The target was the urease accessory protein UreD from Bacteroidota.

Target sequence: MIASLHIQVASRGERAYLRKAYFSPPFKLADITENKNGKFLHVMQMSSSPGILDGDRYQVNVEVGDRCHLQLHTQSYQRLFKMKTGASQHMEVHVGKGASFIYLPHPCVPQEDSDFSAVNKIYLSTGSVLVWGEIITCGRKLNGEIFRFSRYHSRTEIFLDNRLIIKENLRLLPGSECMEGTGMLEGFTHQASLVYQAECKPADHLLAVASAFLATQEDIIFGITSGAGTSILLRILGFKSEQLFFCLKEISDILTETK

Starting binder: MKLLVEISAQEIDDDGDGEGYATNYFWLVLKLGKEHNLKLLIDDDVELPVRVTMTLDNTAFVVKFNGKRYRVIVEVQSER

Here is the predicted structure of the unmutated complex.
Amino acid sequence: MIASLHIQVASRGERAYLRKAYFSPPFKLADITENKNGKFLHVMQMSSSPGILDGDRYQVNVEVGDRCHLQLHTQSYQRLFKMKTGASQHMEVHVGKGASFIYLPHPCVPQEDSDFSAVNKIYLSTGSVLVWGEIITCGRKLNGEIFRFSRYHSRTEIFLDNRLIIKENLRLLPGSECMEGTGMLEGFTHQASLVYQAECKPADHLLAVASAFLATQEDIIFGITSGAGTSILLRILGFKSEQLFFCLKEISDILTETK
Amino acid sequence: MKLLVEISAQEIDDDGDGEGYATNYFWLVLKLGKEHNLKLLIDDDVELPVRVTMTLDNTAFVVKFNGKRYRVIVEVQSER
Repeated sequence: MIASLHIQVASRGERAYLRKAYFSPPFKLADITENKNGKFLHVMQMSSSPGILDGDRYQVNVEVGDRCHLQLHTQSYQRLFKMKTGASQHMEVHVGKGASFIYLPHPCVPQEDSDFSAVNKIYLSTGSVLVWGEIITCGRKLNGEIFRFSRYHSRTEIFLDNRLIIKENLRLLPGSECMEGTGMLEGFTHQASLVYQAECKPADHLLAVASAFLATQEDIIFGITSGAGTSILLRILGFKSEQLFFCLKEISDILTETK
Repeated sequence: MKLLVEISAQEIDDDGDGEGYATNYFWLVLKLGKEHNLKLLIDDDVELPVRVTMTLDNTAFVVKFNGKRYRVIVEVQSER
């Protein structure tokens, strides 16, 4: 199914609002903002589909106006079903001057023979803040389904004032590569990543708090590195979707100082 | 000793100037003092061959591949 989602956040005076909330089936959108005096508009992306099906072509467009702040939530785990021809999603994000965008989607569960590709293009402006999360799992682990999908390929390109600053290319091919090998999942079944980009690198004490928090977590390995310019890159390997999802949310709160 | 590291690559020009971007971060368990032969996926169909000898310090070096130059950055992470 070809489906489109288009979110546009703009300001009216000092308040942000949804100027555009277009969605085609199976998508739905809801404004779930509880604190009207808070900085962030909270929008939930929902779907009437059980997941991504063979032949699906999703187009997601997000525009965050100057000095507007948006967190886009998802409703549930993104399931990738068995495929013959494959499915794809293209996501394009524009974050205005002094604006913020937080995207921490639920973990992706690639089922047997799923063949999925994603392209994410994120255009940041001066003074903007980005939190961009991604969690990939081995499949339906509790059913014994471990790396039985055909392809998972996610490309993420982040631009600052139209100059490429970060390019991430995650390609998992279980049928032709050893998922337990060096540089792959290394015996873990779940990978989380987070990109934080702001005008200034986070204060050293915030990075120390983030690292100390992750160090308390059992059965993970992690690293926090400096990316291009003022970006921070986090990677976590582990065994549990809920744990990694919690970790990304906590790190986002620490780095954005929203707790 | 085994180290967890993150490895990235940045395409640079002949003057050593590169855009501020990184391609293909990944996690490796590397043995201190050992040489490791890795492949970094820097584009859809381009795998950059990289040799890494681990130290306790962050390092950077230049690799030439298919007529292009790449600055490879190796950042040492906490041990698991």

All structures and effects on binding here are a prediction model's presumably reasonable guesses, and none was measured.

The first mutant, leucine 38 to lysine, gave a large loss in predicted affinity. The binder's Leu38, on its third strand, had only grazed the target's Thr182, yet with lysine there the binder could not be placed reliably. So faint a contact hardly explained the loss; perhaps the leucine supported the binder's own fold. The start remained the running best.

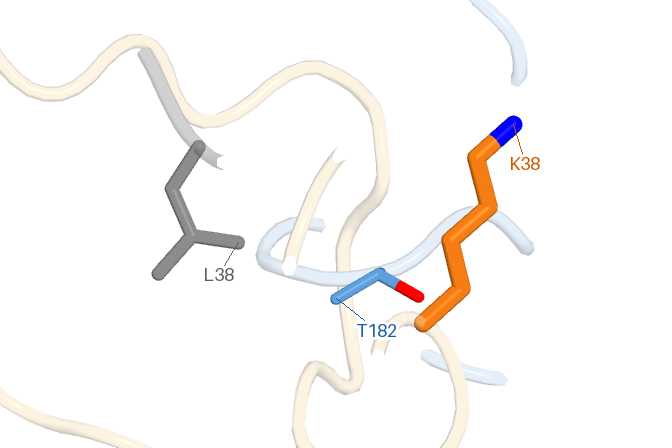
Leucine 38 to lysine, overlaid on the earlier pose near the target's Thr182, with the old side chain gray, the new one orange and the target blue. Throughout, dashed lines are the polar contacts of just the one model drawn; only those that persist from model to model count as bonds in the text.

In this binder, leucine 4 to phenylalanine boosted predicted binding greatly. From the first strand, Leu4 had rested against the target's Ile221 and Phe222. The ring kept both and reached Gly223, Arg235 and Leu237, probably filling a largely nonpolar patch that leucine left partly bare. The binder's Thr23 and Ser78 also gained hydrogen bonds to the target backbone at Ile165 and Phe222, respectively. This became the running best.

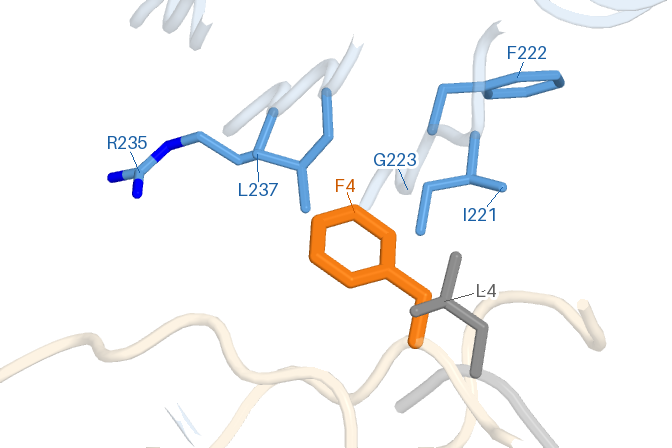
Leucine 4 to phenylalanine, with the target's Ile221, Phe222, Gly223, Arg235 and Leu237.

Against the running best, phenylalanine 4 to isoleucine with threonine 23 to phenylalanine lost heavily on predicted binding. No trustworthy pose emerged. The mutant gave up the ring at position 4 and added bulk where the binder's second strand paired with the backbone of the target's Ile165 and Lys167. Either could have done the damage, and neither was kept.

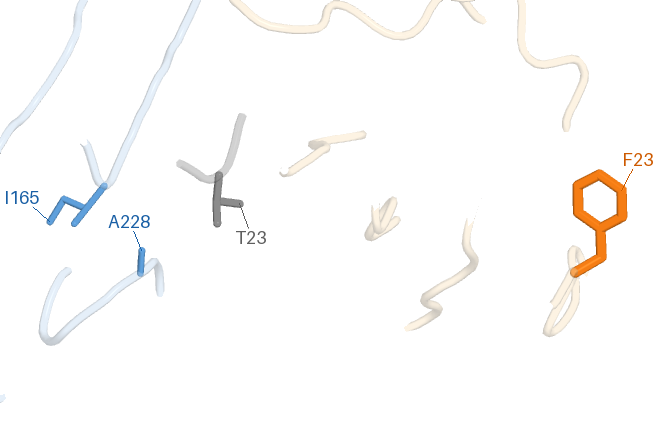
Threonine 23 to phenylalanine, overlaid on the earlier pose, with the target's Ile165 and Ala228.

According to the prediction, alanine 22 to tyrosine with glutamate 75 to asparagine made the binder about as good at holding the target as before. In its loop, Tyr22 lay against the same target residues as alanine had: Leu164, Ile165 and Lys167. Asn75 dropped the glutamate's hydrogen bond to the target's Thr225, but the binder's Glu6 picked one up, possibly compensating. The running best stood.

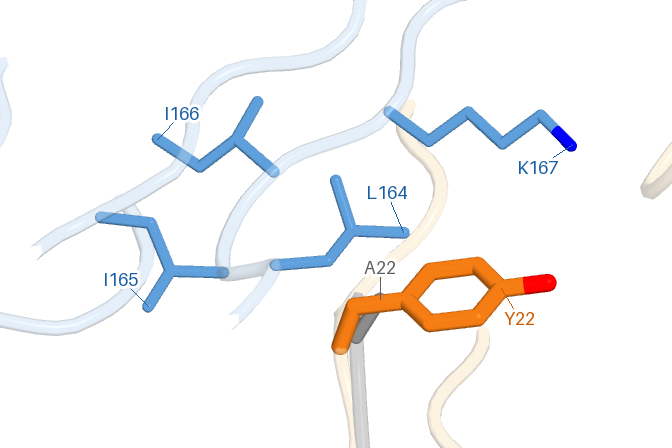
Alanine 22 to tyrosine, beside the target's Leu164 through Lys167.

The mutant aspartate 45 to alanine showed a large loss of computed affinity and was dropped. The binder's Asp45, in a loop, had formed a salt bridge with the target's Arg171, whereas alanine made no lasting contact. The pose shifted, and the binder's Ser78 and Arg80 lost their contacts with the target's Phe222 and Ile221, suggesting that the charge pair had helped position the whole binder.

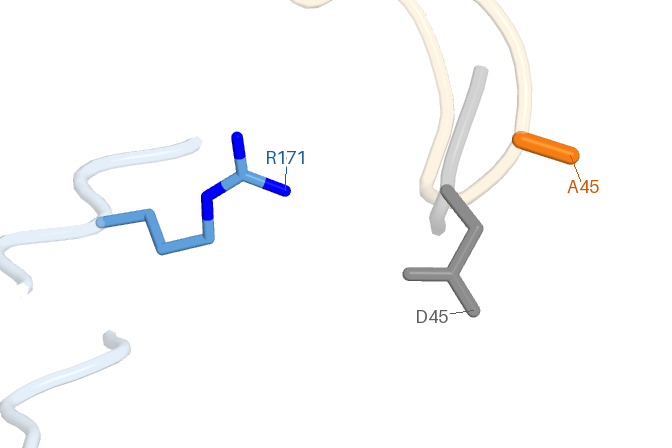
Aspartate 45 to alanine, with the target's Arg171.

In this binder, glutamate 75 to lysine with arginine 80 to valine was predicted to improve binding. Lys75, on the sixth strand, lay along the target's Thr225 and hydrogen-bonded to the backbone of Ser226. At the binder's terminus, Val80 met the target's Phe188 and Ile221 as arginine had, and an uncharged side chain may have suited that greasy pair better. The binder's Asp44 also gained a hydrogen bond to the target's Asn169. The credit could not be divided, and both swaps entered the running best.

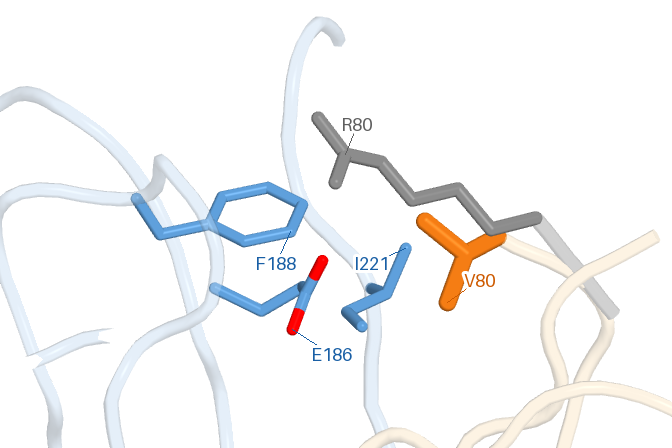
Arginine 80 to valine, with the target's Glu186, Phe188 and Ile221.

Against the running best, phenylalanine 4 to tyrosine with leucine 41 to serine lost on modelled binding. Tyr4 kept the same neighbours, though its hydroxyl may have been costly to bury. On the third strand, Ser41 traded leucine's packing against the target's Asn169 and Arg171 for a hydrogen bond to Asn169, while the binder's Asp44 lost its own bond to that residue. Neither swap was carried forward.

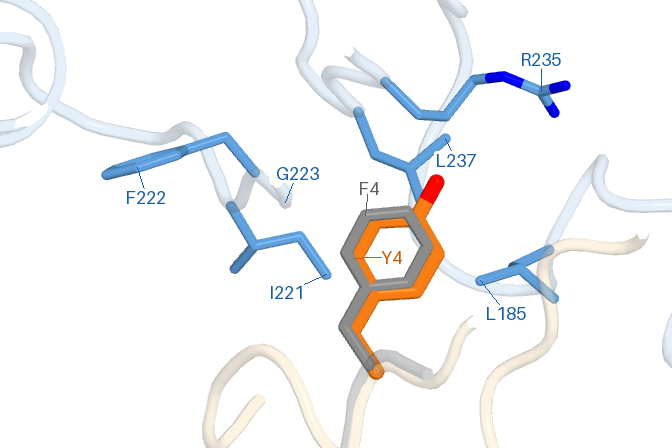
Phenylalanine 4 to tyrosine, among the target's Ile221, Phe222, Arg235 and Leu237.

According to the prediction, threonine 23 to serine with aspartate 44 to phenylalanine made the binder worse at holding the target. Ser23 preserved the backbone pairing. Phe44, in a loop, leaned on the target's His153 but forfeited the aspartate's salt bridge to Arg155 and hydrogen bond to Asn169. That seemed the likelier cause, though it was not isolated, and both swaps were discarded.

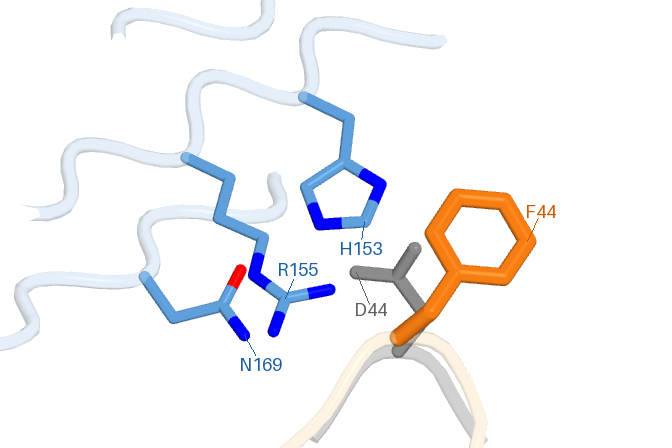
Aspartate 44 to phenylalanine, with the target's His153, Arg155 and Asn169.

The mutant combining lysine 2 to tyrosine and leucine 38 to threonine suffered a large loss of predicted affinity. On the first strand, Lys2 had made a salt bridge with the target's Glu186; tyrosine instead lay against Phe188 and Ile221, and the binder shifted. Position 38 had no stable target contact before or after, so any harm there was presumably indirect. The running best was unchanged.

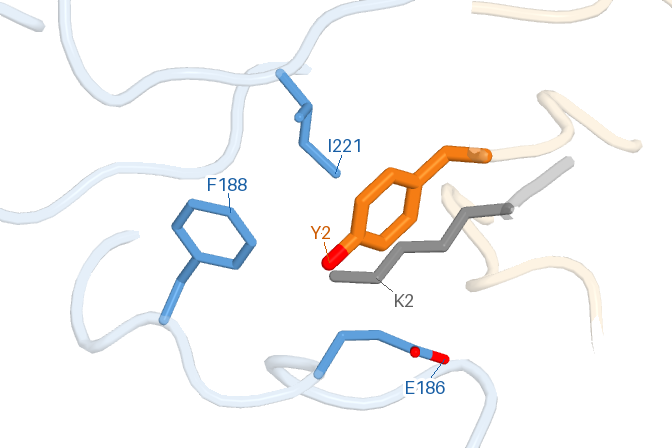
Lysine 2 to tyrosine, with the old binder overlaid on the new pose, near the target's Glu186, Phe188 and Ile221.

In this binder, tryptophan 27 to aspartate sharply reduced predicted binding. From the second strand, Trp27 had covered the target's Gly223, Leu233 and Arg235. With aspartate, no dependable pose remained, probably because a short, charged side chain could not replace that broad nonpolar face, even with an arginine nearby. Tryptophan stayed.

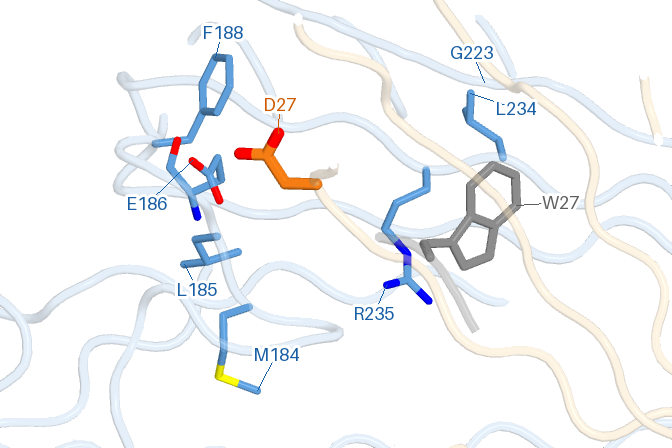
Tryptophan 27 to aspartate, overlaid on the earlier pose, with the target's Glu186, Phe188, Gly223 and Arg235.

Against the running best, tryptophan 27 to leucine lost by a wide margin on computed binding. Leu27 touched the target's Leu233, Leu234 and Arg235 but no longer reached Gly223, and the binder's Phe4 slipped off the target's Leu237. Hydrophobicity alone was apparently insufficient: glycine leaves an open space on a strand, which a large, flat ring can cover. Tryptophan was again retained.

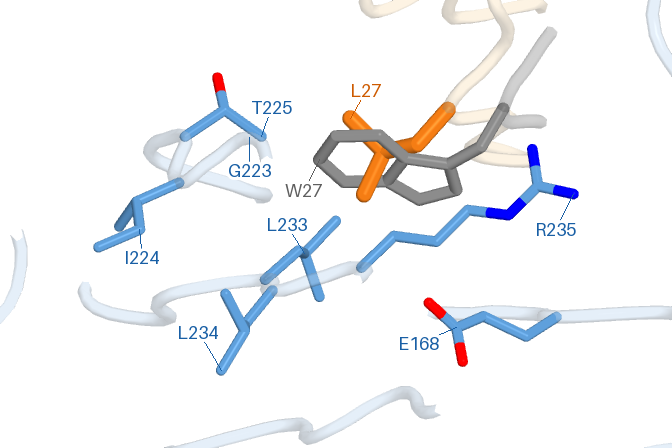
Tryptophan 27 to leucine, with the target's Gly223, Leu233, Leu234 and Arg235.

According to the prediction, leucine 28 to isoleucine with glutamate 79 to isoleucine left the binder's hold on the target about the same. On the second strand, position 28 merely moved its contact from the target's Gly183 to Thr182. On the sixth, position 79 lost a faint brush with the target's Ile221. Both looked peripheral, and neither swap was adopted.

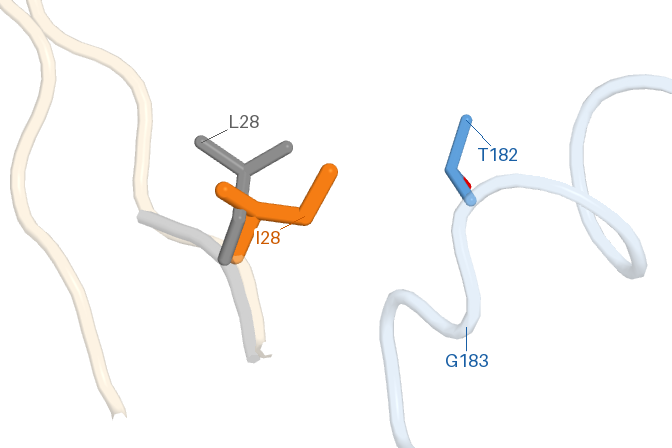
Leucine 28 to isoleucine, with the target's Thr182 and Gly183.

The mutant pairing valine 29 to lysine with aspartate 43 to tyrosine gave a large loss in modelled affinity. The binder's Val29 had sat against the target's Glu186, and its Asp43 had only skimmed the target's Lys167 and Asn169. A lysine near Glu186 might have seemed attractive, but the complex could not be modelled with confidence, and the old contacts did not reveal why. Both swaps were dropped.

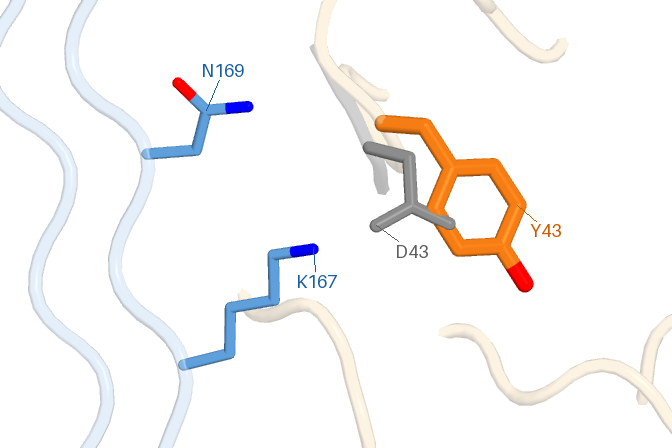
Aspartate 43 to tyrosine, with the target's Lys167 and Asn169.

In this binder, tyrosine 25 to lysine with lysine 75 to asparagine weakened predicted binding. On the second strand, Tyr25 had spanned the target's Ile166, Glu168, Gly227 and Leu233 and hydrogen-bonded to the backbone of Ala228. Lysine kept the strand pairing but let go of Ile166, Gly227 and Ala228. The binder's Asn75 scarcely reached the target's Thr225 and lost the bond to Ser226. Both swaps plausibly contributed, and the running best stood.

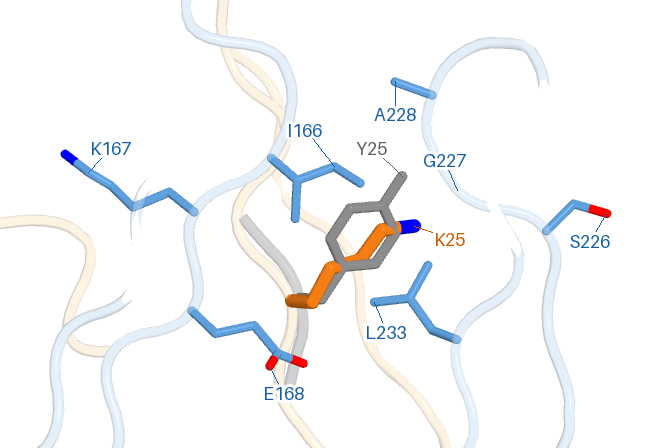
Tyrosine 25 to lysine, with the target's Ile166, Lys167, Glu168, Gly227, Ala228 and Leu233.

Against the running best, glutamate 6 to asparagine with glutamate 79 to valine won on predicted binding. Asn6, on the first strand, still touched the target's Thr225, but the hydrogen bond to that threonine passed to the binder's Lys75. The binder's Trp27 also reached the target's Leu234, while Val79, like the glutamate, hardly met the target's Ile221. These small changes did not clearly explain the gain or single out either swap. The pair joined the running best.

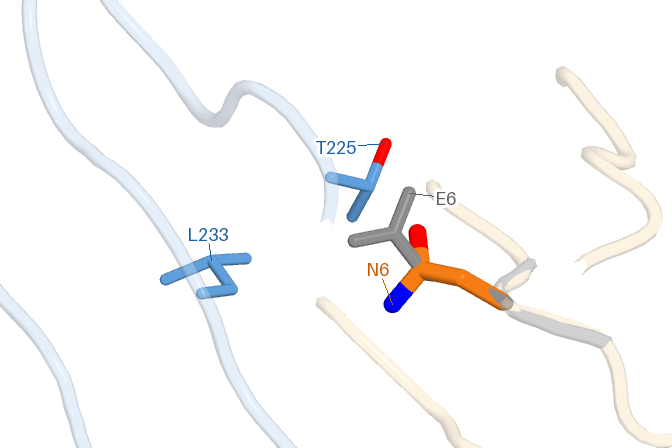
Glutamate 6 to asparagine, with the target's Thr225 and Leu233.

According to the prediction, leucine 41 to valine made the binder no better or worse at holding the target. The shorter side chain stayed against the target's Asn169 and fell short of Arg171, suggesting that this extra reach mattered little. Leucine was kept.

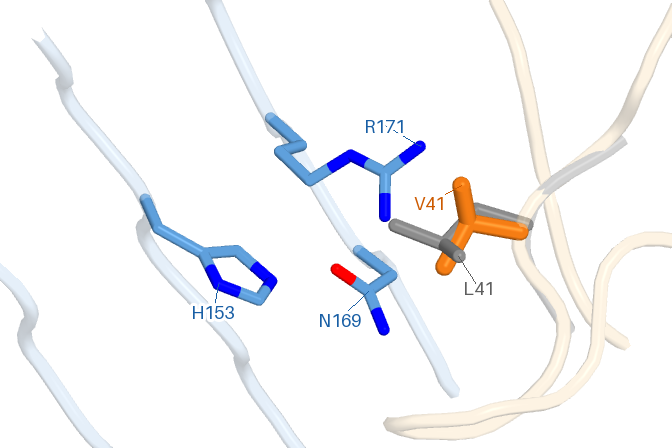
Leucine 41 to valine, with the target's His153, Asn169 and Arg171.

The mutant asparagine 24 to serine came out near parity in predicted affinity. Either residue, on the binder's second strand, rested against the target's Lys167, so the amide apparently added little. The running best stayed as it was.

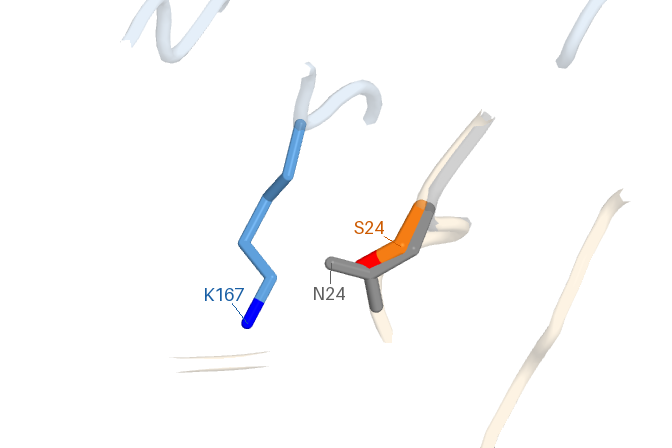
Asparagine 24 to serine, with the target's Lys167.

The best design overall carried leucine 4 to phenylalanine, glutamate 6 to asparagine, glutamate 75 to lysine, glutamate 79 to valine and arginine 80 to valine. It was predicted to bind far better than the start, with a confidently modelled interface.

Final binder: MKLFVNISAQEIDDDGDGEGYATNYFWLVLKLGKEHNLKLLIDDDVELPVRVTMTLDNTAFVVKFNGKRYRVIVKVQSVV

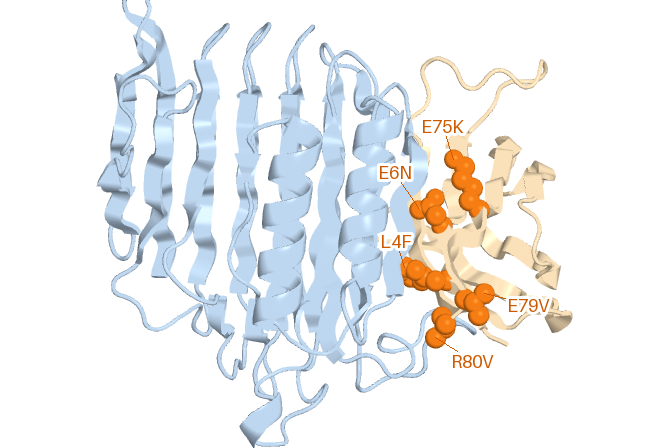
The final complex, with the target pale blue, the binder pale orange and the side chains that differ from the start as orange spheres.

The predictions favored a binder that paired its backbone, at positions 23 and 25, with the target's strand at Ile165 and Lys167, and laid aromatic rings over the target's Ile221 to Gly223 and Leu233 to Leu237. The firmest evidence was for the binder's Phe4 and Trp27, each far better than leucine in a single swap. Paired swaps pointed, less surely, to tyrosine at 25, lysine at 75 reaching the target's Thr225 and Ser226, valine at 80 against the target's Phe188 and Ile221, and uncharged residues at 6 and 79.

Around that core, they favored complementary charges: the binder's Asp44 facing the target's Arg155, and Asp45, whose removal was costly when it faced the target's Arg171, although that bridge was not among the final contacts. Binder positions 22, 24 and 28 tolerated the swaps tried, and 41 accepted valine. The predictions argued against shrinking the aromatic anchors or stripping the acids from that loop, and probably against any polar replacement for the binder's Leu38, however little it touched the target.